Biochemist: The target is a cysteine methyltransferase from Chloroflexota, possibly one domain of it: MPPCPPDRTTWTALSLFERIHLVVACVPPGNVATYGQIAIIACGTIRGARTVGWSLHGLTDAQAEVIPWWRIINAQGRISTSCREHSAELQRQLLEAEGIVFDANGRTSLADYAWPVASEAMFFAQLSST

The starting minibinder is: SNLSPAEQLAAIFRALVKTMSDKELAQLFVAFLDGLSKAEQIEVARRVNDEPDDFGLTEEQADVAFRNAQEKFSEAELHEIYQA

The predicted pose of the binder on its target:
């Protein structure tokens, strides 16, 4: 995987799905991000949120081991019930292992846990972690 | 009838969505798209993505409808679908 954030030459060469996967891979353990948040960064518009979901739904088993798909939840702070191959219970277990807390209604606090990177500008302003 | 493909799909969803499982909804959308030209597929998909309530769908149901449709579109076509 390229570093987080990648340089602009690397980013320009990535396909749409490669961009989505890279941005998702940048969400650290202990945070969550919404589909719309990823779409703003990777697709340039919140209107790409469904495309983010499709991309994550289509991950191979090998990709799903290294791309942290479980950190992406909906804008209400809930795990999507339309998760394709992965049960909502598995996703919840993975998030709880990283310290995310869900209430009795299955909702987590985006105020407490949301990845604070909410724009392309913020994404590229991060220091490289590679 | 003289309905556009989008109007035809909206009529179908409004009639049937309350009785459909998620699997059936996703399969219906792909089956409907299979009968259209590529340009028509993109226009219908764009409208479902942008205005699901015109089709009688909630936002979650629109997500379900697209579950199987990603295989019909290249990345460039997906870009067209979500660009305004």
């Amino acid at each position: 995987m390229p570093p987080c954030p990648p340089d602009r030459t690397t980013w320009t060469a990535l396909s749409l799905f490669e961009r989505i996967h890279l941005v998702v891979a940048c969400v650290p353990p202990g945070n969550v991000a919404t589909y719309g948040q990823i779409a703003i960064i990777a697709c340039g518009t919140i209107r790409g949120a469904r495309t983010v979901g499709w991309s994550l739904h289509g991950l191979t088993d090998a990709q799903a081991e290294v791309i942290p798909w479980w950190r992406i939840i909906n804008a209400q702070g809930r795990i999507s019930t339309s998760c394709r191959e992965h049960s909502a219970e598995l996703q919840r277990q993975l998030l709880e292992a990283e310290g995310i807390v869900f209430d009795a209604n299955g909702r987590t606090s985006l105020a407490d846990y949301a990845w604070p990177v909410a724009s392309e500008a913020m994404f590229f302003a991060q220091l490289s972690s590679t | 009838s003289n309905l556009s493909p989008a109007e035809q799909l909206a009529a179908i969803f409004r009639a049937l969505v309350k009785t459909m499982s998620d699997k059936e909804l996703a399969q219906l959308f792909v089956a409907f798209l299979d009968g259209l030209s590529k340009a028509e597929q993109i226009e219908v998909a764009r409208r479902v993505n942008d205005e699901p309530d015109d089709f009688g769908l909630t936002e979650e149901q629109a997500d379900v409808a697209f579950r199987n449709a990603q295989e019909k579109f290249s990345e460039a076509e997906l870009h067209e679908i979500y660009q305004a």

Structural biologist: All structures and outcomes here are computed predictions, with no experiment behind them.

Biochemist: What do the binder replacements Glu59 to Asp and Phe66 to Tyr, both in helix 4, do?

Structural biologist: The ranking is essentially unchanged, so the starting design remains the template, our best so far. Asp59 keeps the salt bridge and backbone hydrogen bond to target Arg50. Tyr66 still rests against Arg50 but leaves target Trp54, while binder Gln70 gains a hydrogen bond to target Thr51.

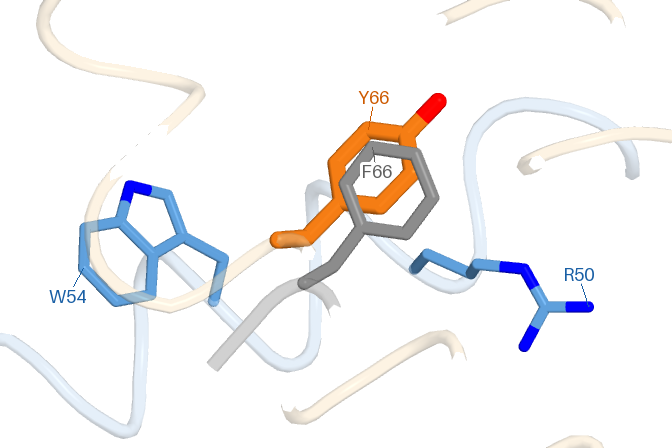
Phe66 to Tyr, with the old side chain gray, the new orange, and target Arg50 and Trp54 blue. Dashes in these pictures mark polar contacts in a single prediction; the discussion ignores those that don't recur across predictions.

Biochemist: What about Ala62 to Gln in helix 4 and Ile81 to Gln in helix 5?

Structural biologist: This trial ranks far worse. The original residues only graze target Arg50 and Arg47, respectively, and the variant has no reliable placement, so contacts don't explain the drop.

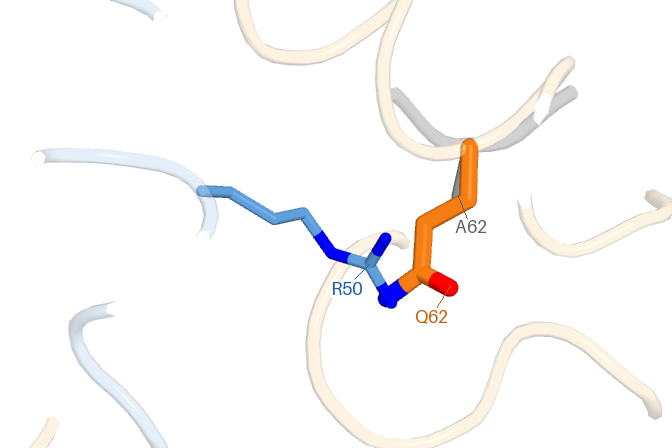
Ala62 to Gln near target Arg50, overlaid on the template's pose.

Biochemist: And Tyr82 to Pro with Ala84 to Pro, at the binder's C-terminal end?

Structural biologist: The modelled interface deteriorates sharply, leaving the pose uncertain. Tyr82 nestles among target Leu16, Cys43, Thr45, Arg47, Gly48 and Thr51, and Ala84 touches Arg47. Proline probably cannot fill that space and may disrupt helix 5.

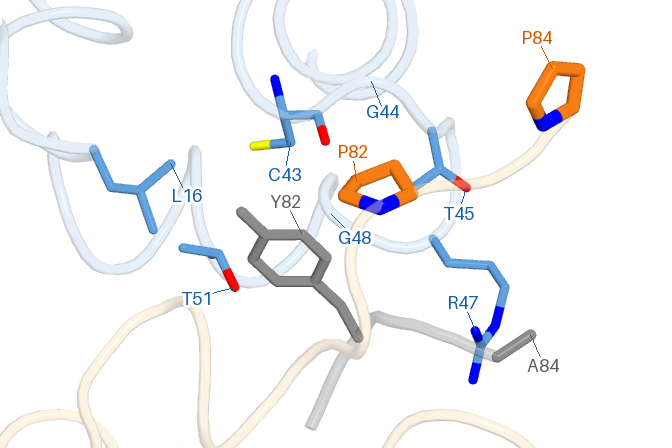
Tyr82 and Ala84 to Pro, overlaid on the template's pose near target Leu16, Cys43 and Arg47.

Biochemist: How about Phe66 to His and Ala84 to Asp?

Structural biologist: They score far below the template, without a dependable pose. Phe66 lies against target Arg50 and Trp54, where a smaller, more polar ring may fit poorly, though Asp84 could contribute.

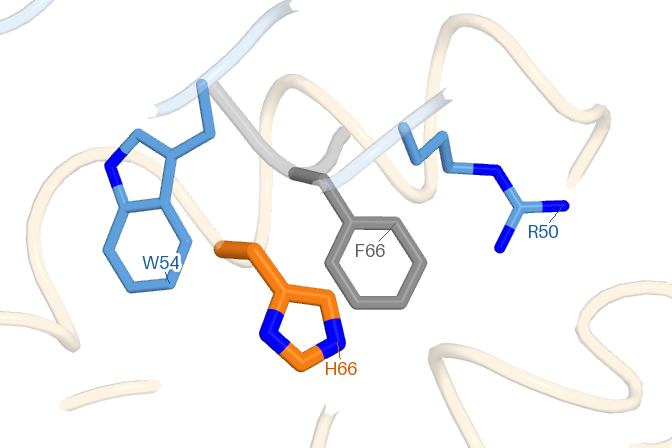
Phe66 to His beside target Arg50 and Trp54.

Biochemist: Suppose Ala62 and Phe66 both go to Leu?

Structural biologist: That is predicted to diminish binding greatly, and no clear pose emerges. Leucine lacks the flat ring that Phe66 offers target Arg50 and Trp54, and may crowd position 62.

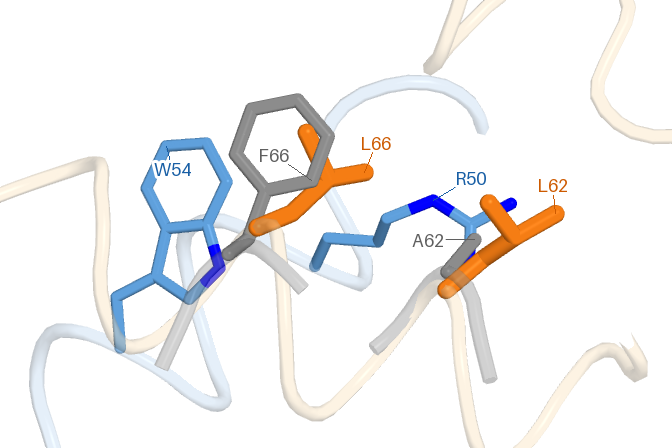
Ala62 and Phe66 to Leu, overlaid on the template's pose near target Arg50 and Trp54.

Biochemist: What comes of Leu16 to Asn in binder helix 1 and Gln70 to Phe in helix 4?

Structural biologist: The modelled interface improves greatly, making this the template. Gln70 touches target Trp54, whereas Phe70 spans Arg50, Thr51 and Trp54. Binder Asp50 also settles against target Arg47, although some packing is lost, including binder Phe66 against Trp54. Binder position 16 has no steady target contact either way, so the ring's broad nonpolar face is the likelier cause, though it isn't tested alone.

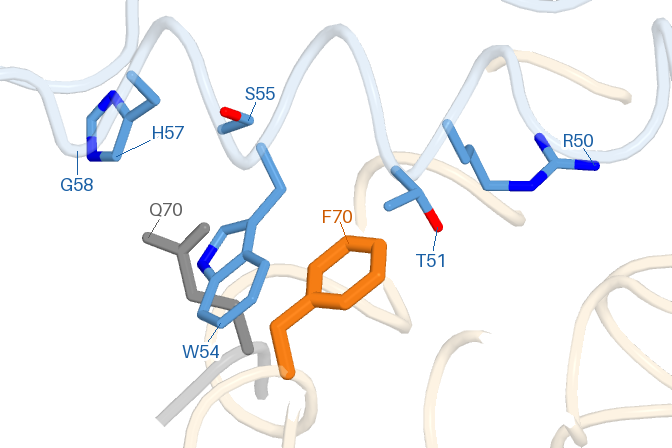
Gln70 to Phe beside target Arg50, Thr51 and Trp54.

Biochemist: From there, Phe66 to Glu and Phe70 to Met?

Structural biologist: The pair ranks far worse and cannot be placed reliably. Both rings against target Arg50 disappear, and a potential salt bridge from Glu66 apparently cannot compensate.

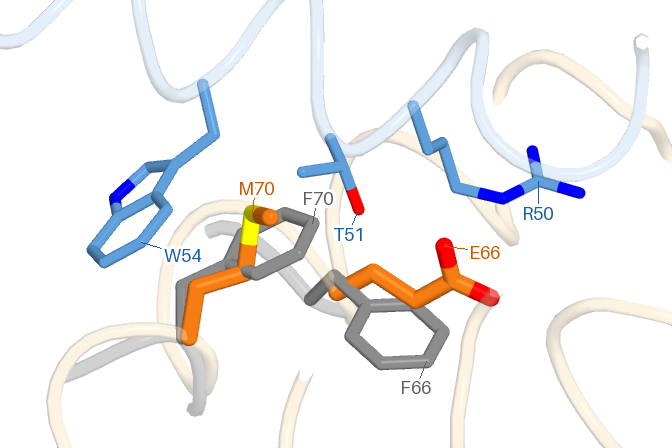
Phe66 to Glu and Phe70 to Met, overlaid on the template's pose near target Arg50, Thr51 and Trp54.

Biochemist: And Leu78 to Ile in helix 5, with Gln83 to Asn in the tail?

Structural biologist: This scores below the template. Ile78 keeps leucine's contact with target Phe17 and adds Thr51 and Trp54, while Asn83 loses a faint touch on target Thr45. The contacts don't readily explain the decline.

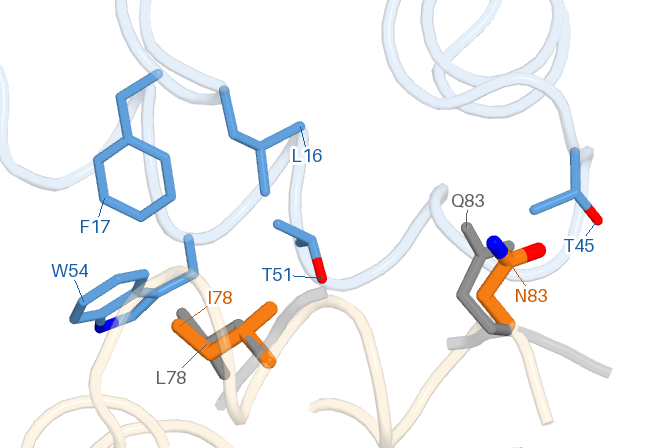
Leu78 to Ile and Gln83 to Asn near target Phe17, Thr45, Thr51 and Trp54.

Biochemist: What of Ala11 to Glu in helix 1 and Asn49 to Asp in helix 3?

Structural biologist: They are predicted to diminish binding markedly. Asp49 forms a salt bridge with target Arg50 but loses asparagine's hydrogen bond to the target Arg47 backbone, plausibly because a carboxylate cannot donate one. Position 11 has no steady target contact, though Glu11 could affect the fold.

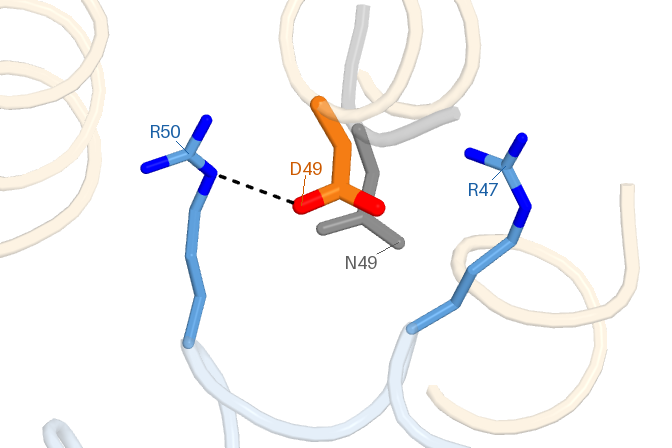
Asn49 to Asp beside target Arg47 and Arg50.

Biochemist: How do Asn68 to Arg in helix 4 and Tyr82 to Leu fare?

Structural biologist: The design ranks better and becomes the template. Leu82 covers less than tyrosine, keeping target Cys43, Gly48 and Thr51, and binder His79 now meets target Leu16. Neither residue at 68 steadily touches the target. An aliphatic side chain may suit this patch, but the two effects aren't separated.

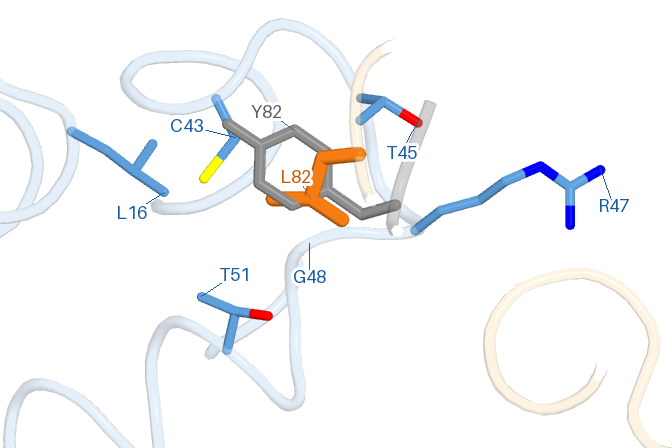
Tyr82 to Leu among target Leu16, Cys43, Gly48 and Thr51.

Biochemist: Next, Ala62 to Leu with Glu75 to Lys in helix 5?

Structural biologist: The modelled interface deteriorates severely, with no trustworthy pose. Glu75 hydrogen-bonds to target Ser15 and the backbone of Leu16 and Phe17. Lysine cannot accept such bonds, and added bulk at 62 may also hurt.

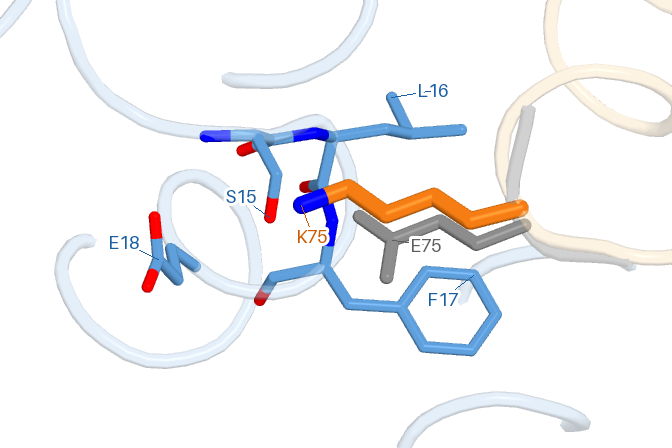
Glu75 to Lys, overlaid on the template's pose near target Ser15, Leu16 and Phe17.

Biochemist: What about Ala62 to Tyr and Phe70 to Trp?

Structural biologist: This trial scores far below the template, its placement unresolved. Phe70 already fits against target Arg50, Thr51 and Trp54, and Ala62 brushes Arg50, so either enlargement might cause crowding.

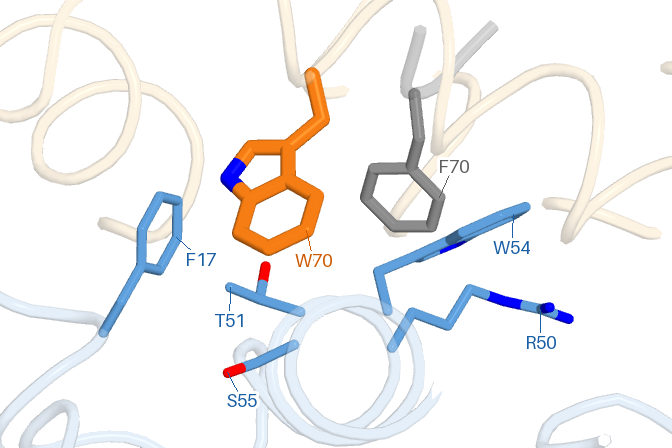
Phe70 to Trp near target Arg50, Thr51 and Trp54.

Biochemist: And Ala62 to Tyr with Glu75 to Tyr?

Structural biologist: It ranks far worse, with no convincing pose. A bulky ring probably cannot reproduce glutamate's hydrogen bonds around target Ser15, although Tyr62 clouds the cause.

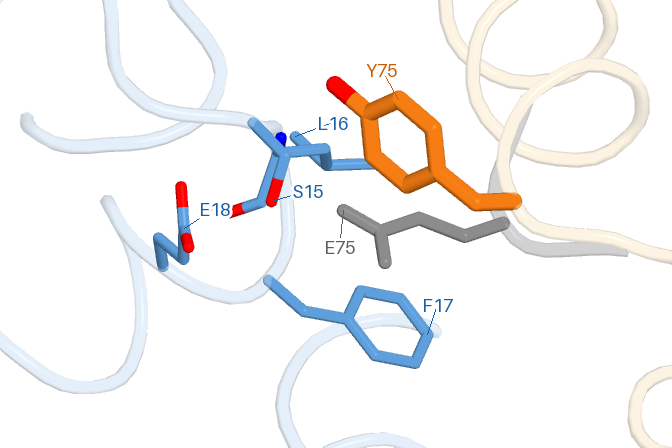
Glu75 to Tyr, overlaid on the template's pose near target Ser15, Leu16 and Phe17.

Biochemist: What happens with Phe70 to Glu and Leu82 to Tyr?

Structural biologist: The modelled interface deteriorates greatly, and the binder sits differently. Glu70 trades the ring's packing for a backbone hydrogen bond to target Arg47, while position 82 moves to target Ile46, Ala49 and Arg50. Earlier templates accommodate Tyr82, so Glu70 is the stronger suspect.

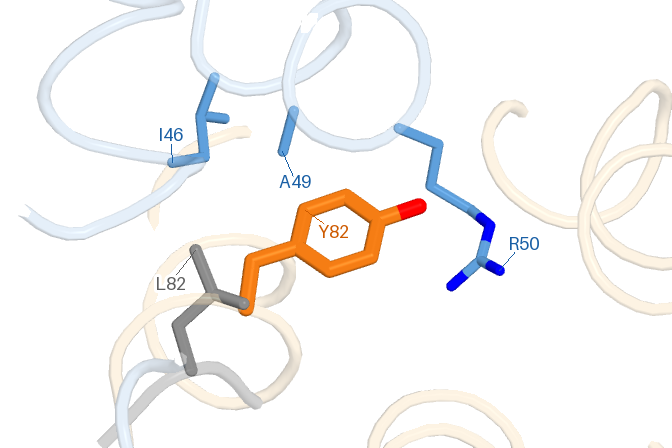
Leu82 to Tyr near target Ile46, Ala49 and Arg50, with the template overlaid on the new pose.

Biochemist: How about Asp50 to Leu in helix 3, with Glu59 to Asp?

Structural biologist: Together they are predicted to diminish binding steeply, and the pose becomes doubtful. Asp59 preserves the salt bridge to target Arg50 in the first trial, which points tentatively to losing the acidic Asp50 beside target Arg47.

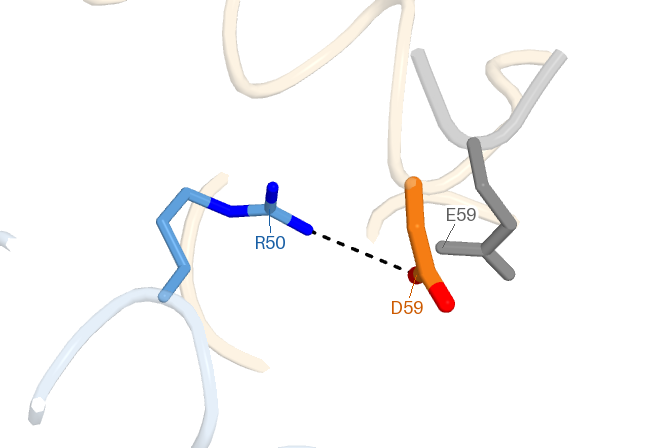
Glu59 to Asp beside target Arg50.

Biochemist: And Glu75 to Tyr with Leu78 to Ile?

Structural biologist: The variant scores far below the template and finds no settled position. Both original residues lean on target Phe17. Losing the carboxylate's hydrogen bonds may matter, but each replacement also appears in an earlier setback.

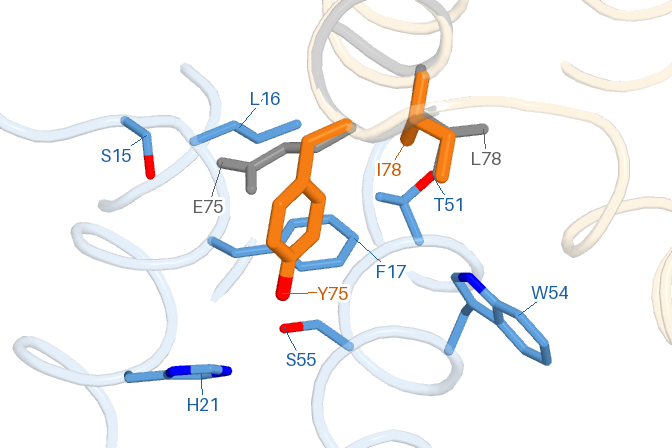
Glu75 to Tyr and Leu78 to Ile, overlaid on the template's pose near target Ser15, Phe17 and Trp54.

Biochemist: Suppose Asn49 and Glu75 both go to Thr?

Structural biologist: That ranks far worse, without a credible pose. Threonine may be too short to replace Asn49's hydrogen bonds to target Arg47 and Arg50, or Glu75's around target Ser15.

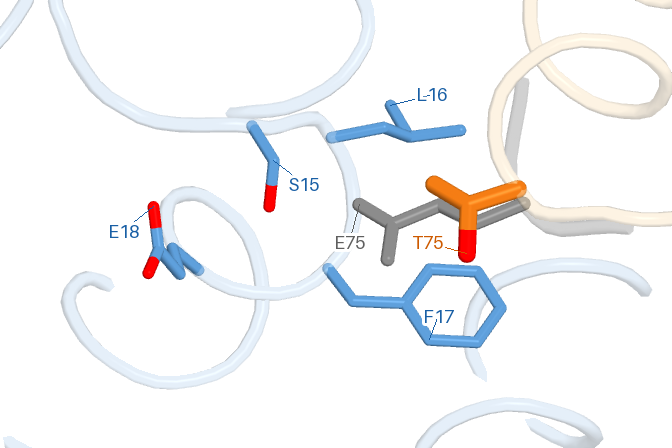
Glu75 to Thr, overlaid on the template's pose near target Ser15, Leu16 and Phe17.

Biochemist: What do His79 to Glu and Leu82 to Met do in helix 5?

Structural biologist: They are predicted to boost binding, and both enter the template. Glu79 keeps the contact with target Leu16 and adds a salt bridge to target Arg19. The longer, flexible Met82 retains leucine's contacts and also reaches target Leu16, Thr45 and Arg47. Either could account for the gain.

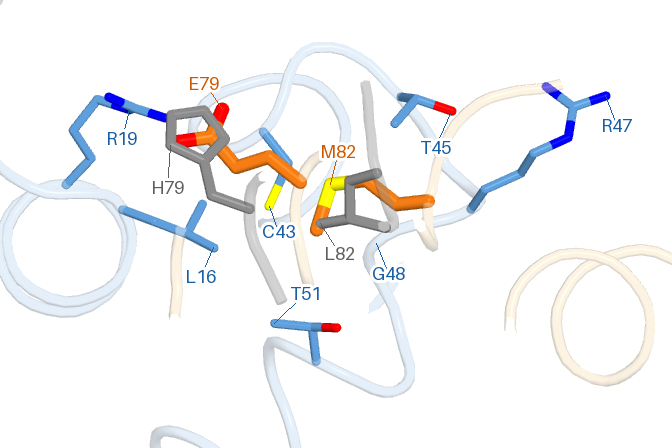
His79 to Glu and Leu82 to Met near target Leu16, Arg19, Cys43 and Thr51.

Biochemist: Which design is best overall?

Structural biologist: That latest template, which scores far above the start with a confidently predicted interface. It carries Leu16 to Asn, Asn68 to Arg, Gln70 to Phe, His79 to Glu and Tyr82 to Met: SNLSPAEQLAAIFRANVKTMSDKELAQLFVAFLDGLSKAEQIEVARRVNDEPDDFGLTEEQADVAFRRAFEKFSEAELEEIMQA

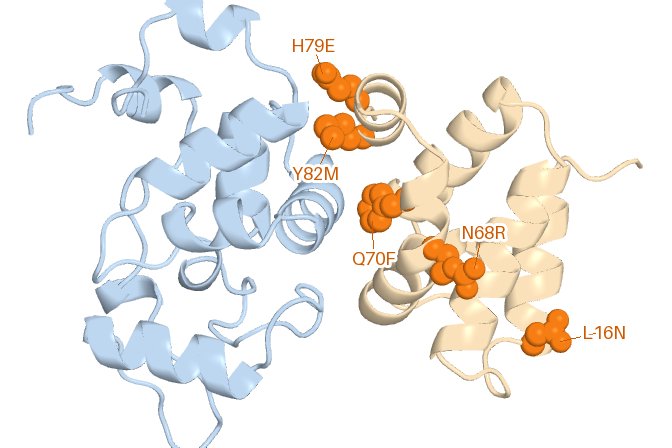
The final complex, with the target pale blue, the binder pale orange and side chains differing from the start as orange spheres.

Biochemist: So what does this target want from a binder?

Structural biologist: The predictions favor polar and acidic partners for its arginines: binder Asn49 and Asp50 at target Arg47, Asn49, Glu59 and Asp63 at target Arg50, and Glu79 at target Arg19. They also favor binder Glu75 for hydrogen bonds to target Ser15 and the adjoining backbone.

For packing, they favor Phe or possibly Tyr at binder position 66, Phe70 across target Arg50, Thr51 and Trp54, Leu78 on target Phe17, and Met or Leu at 82 against target Cys43, Gly48 and Thr51.

They disfavor enlarging binder Ala62, replacing Asn49, Asp50, Phe70 or Glu75, and putting proline near the C-terminus. Because replacements come in pairs, each single-position preference remains an inference.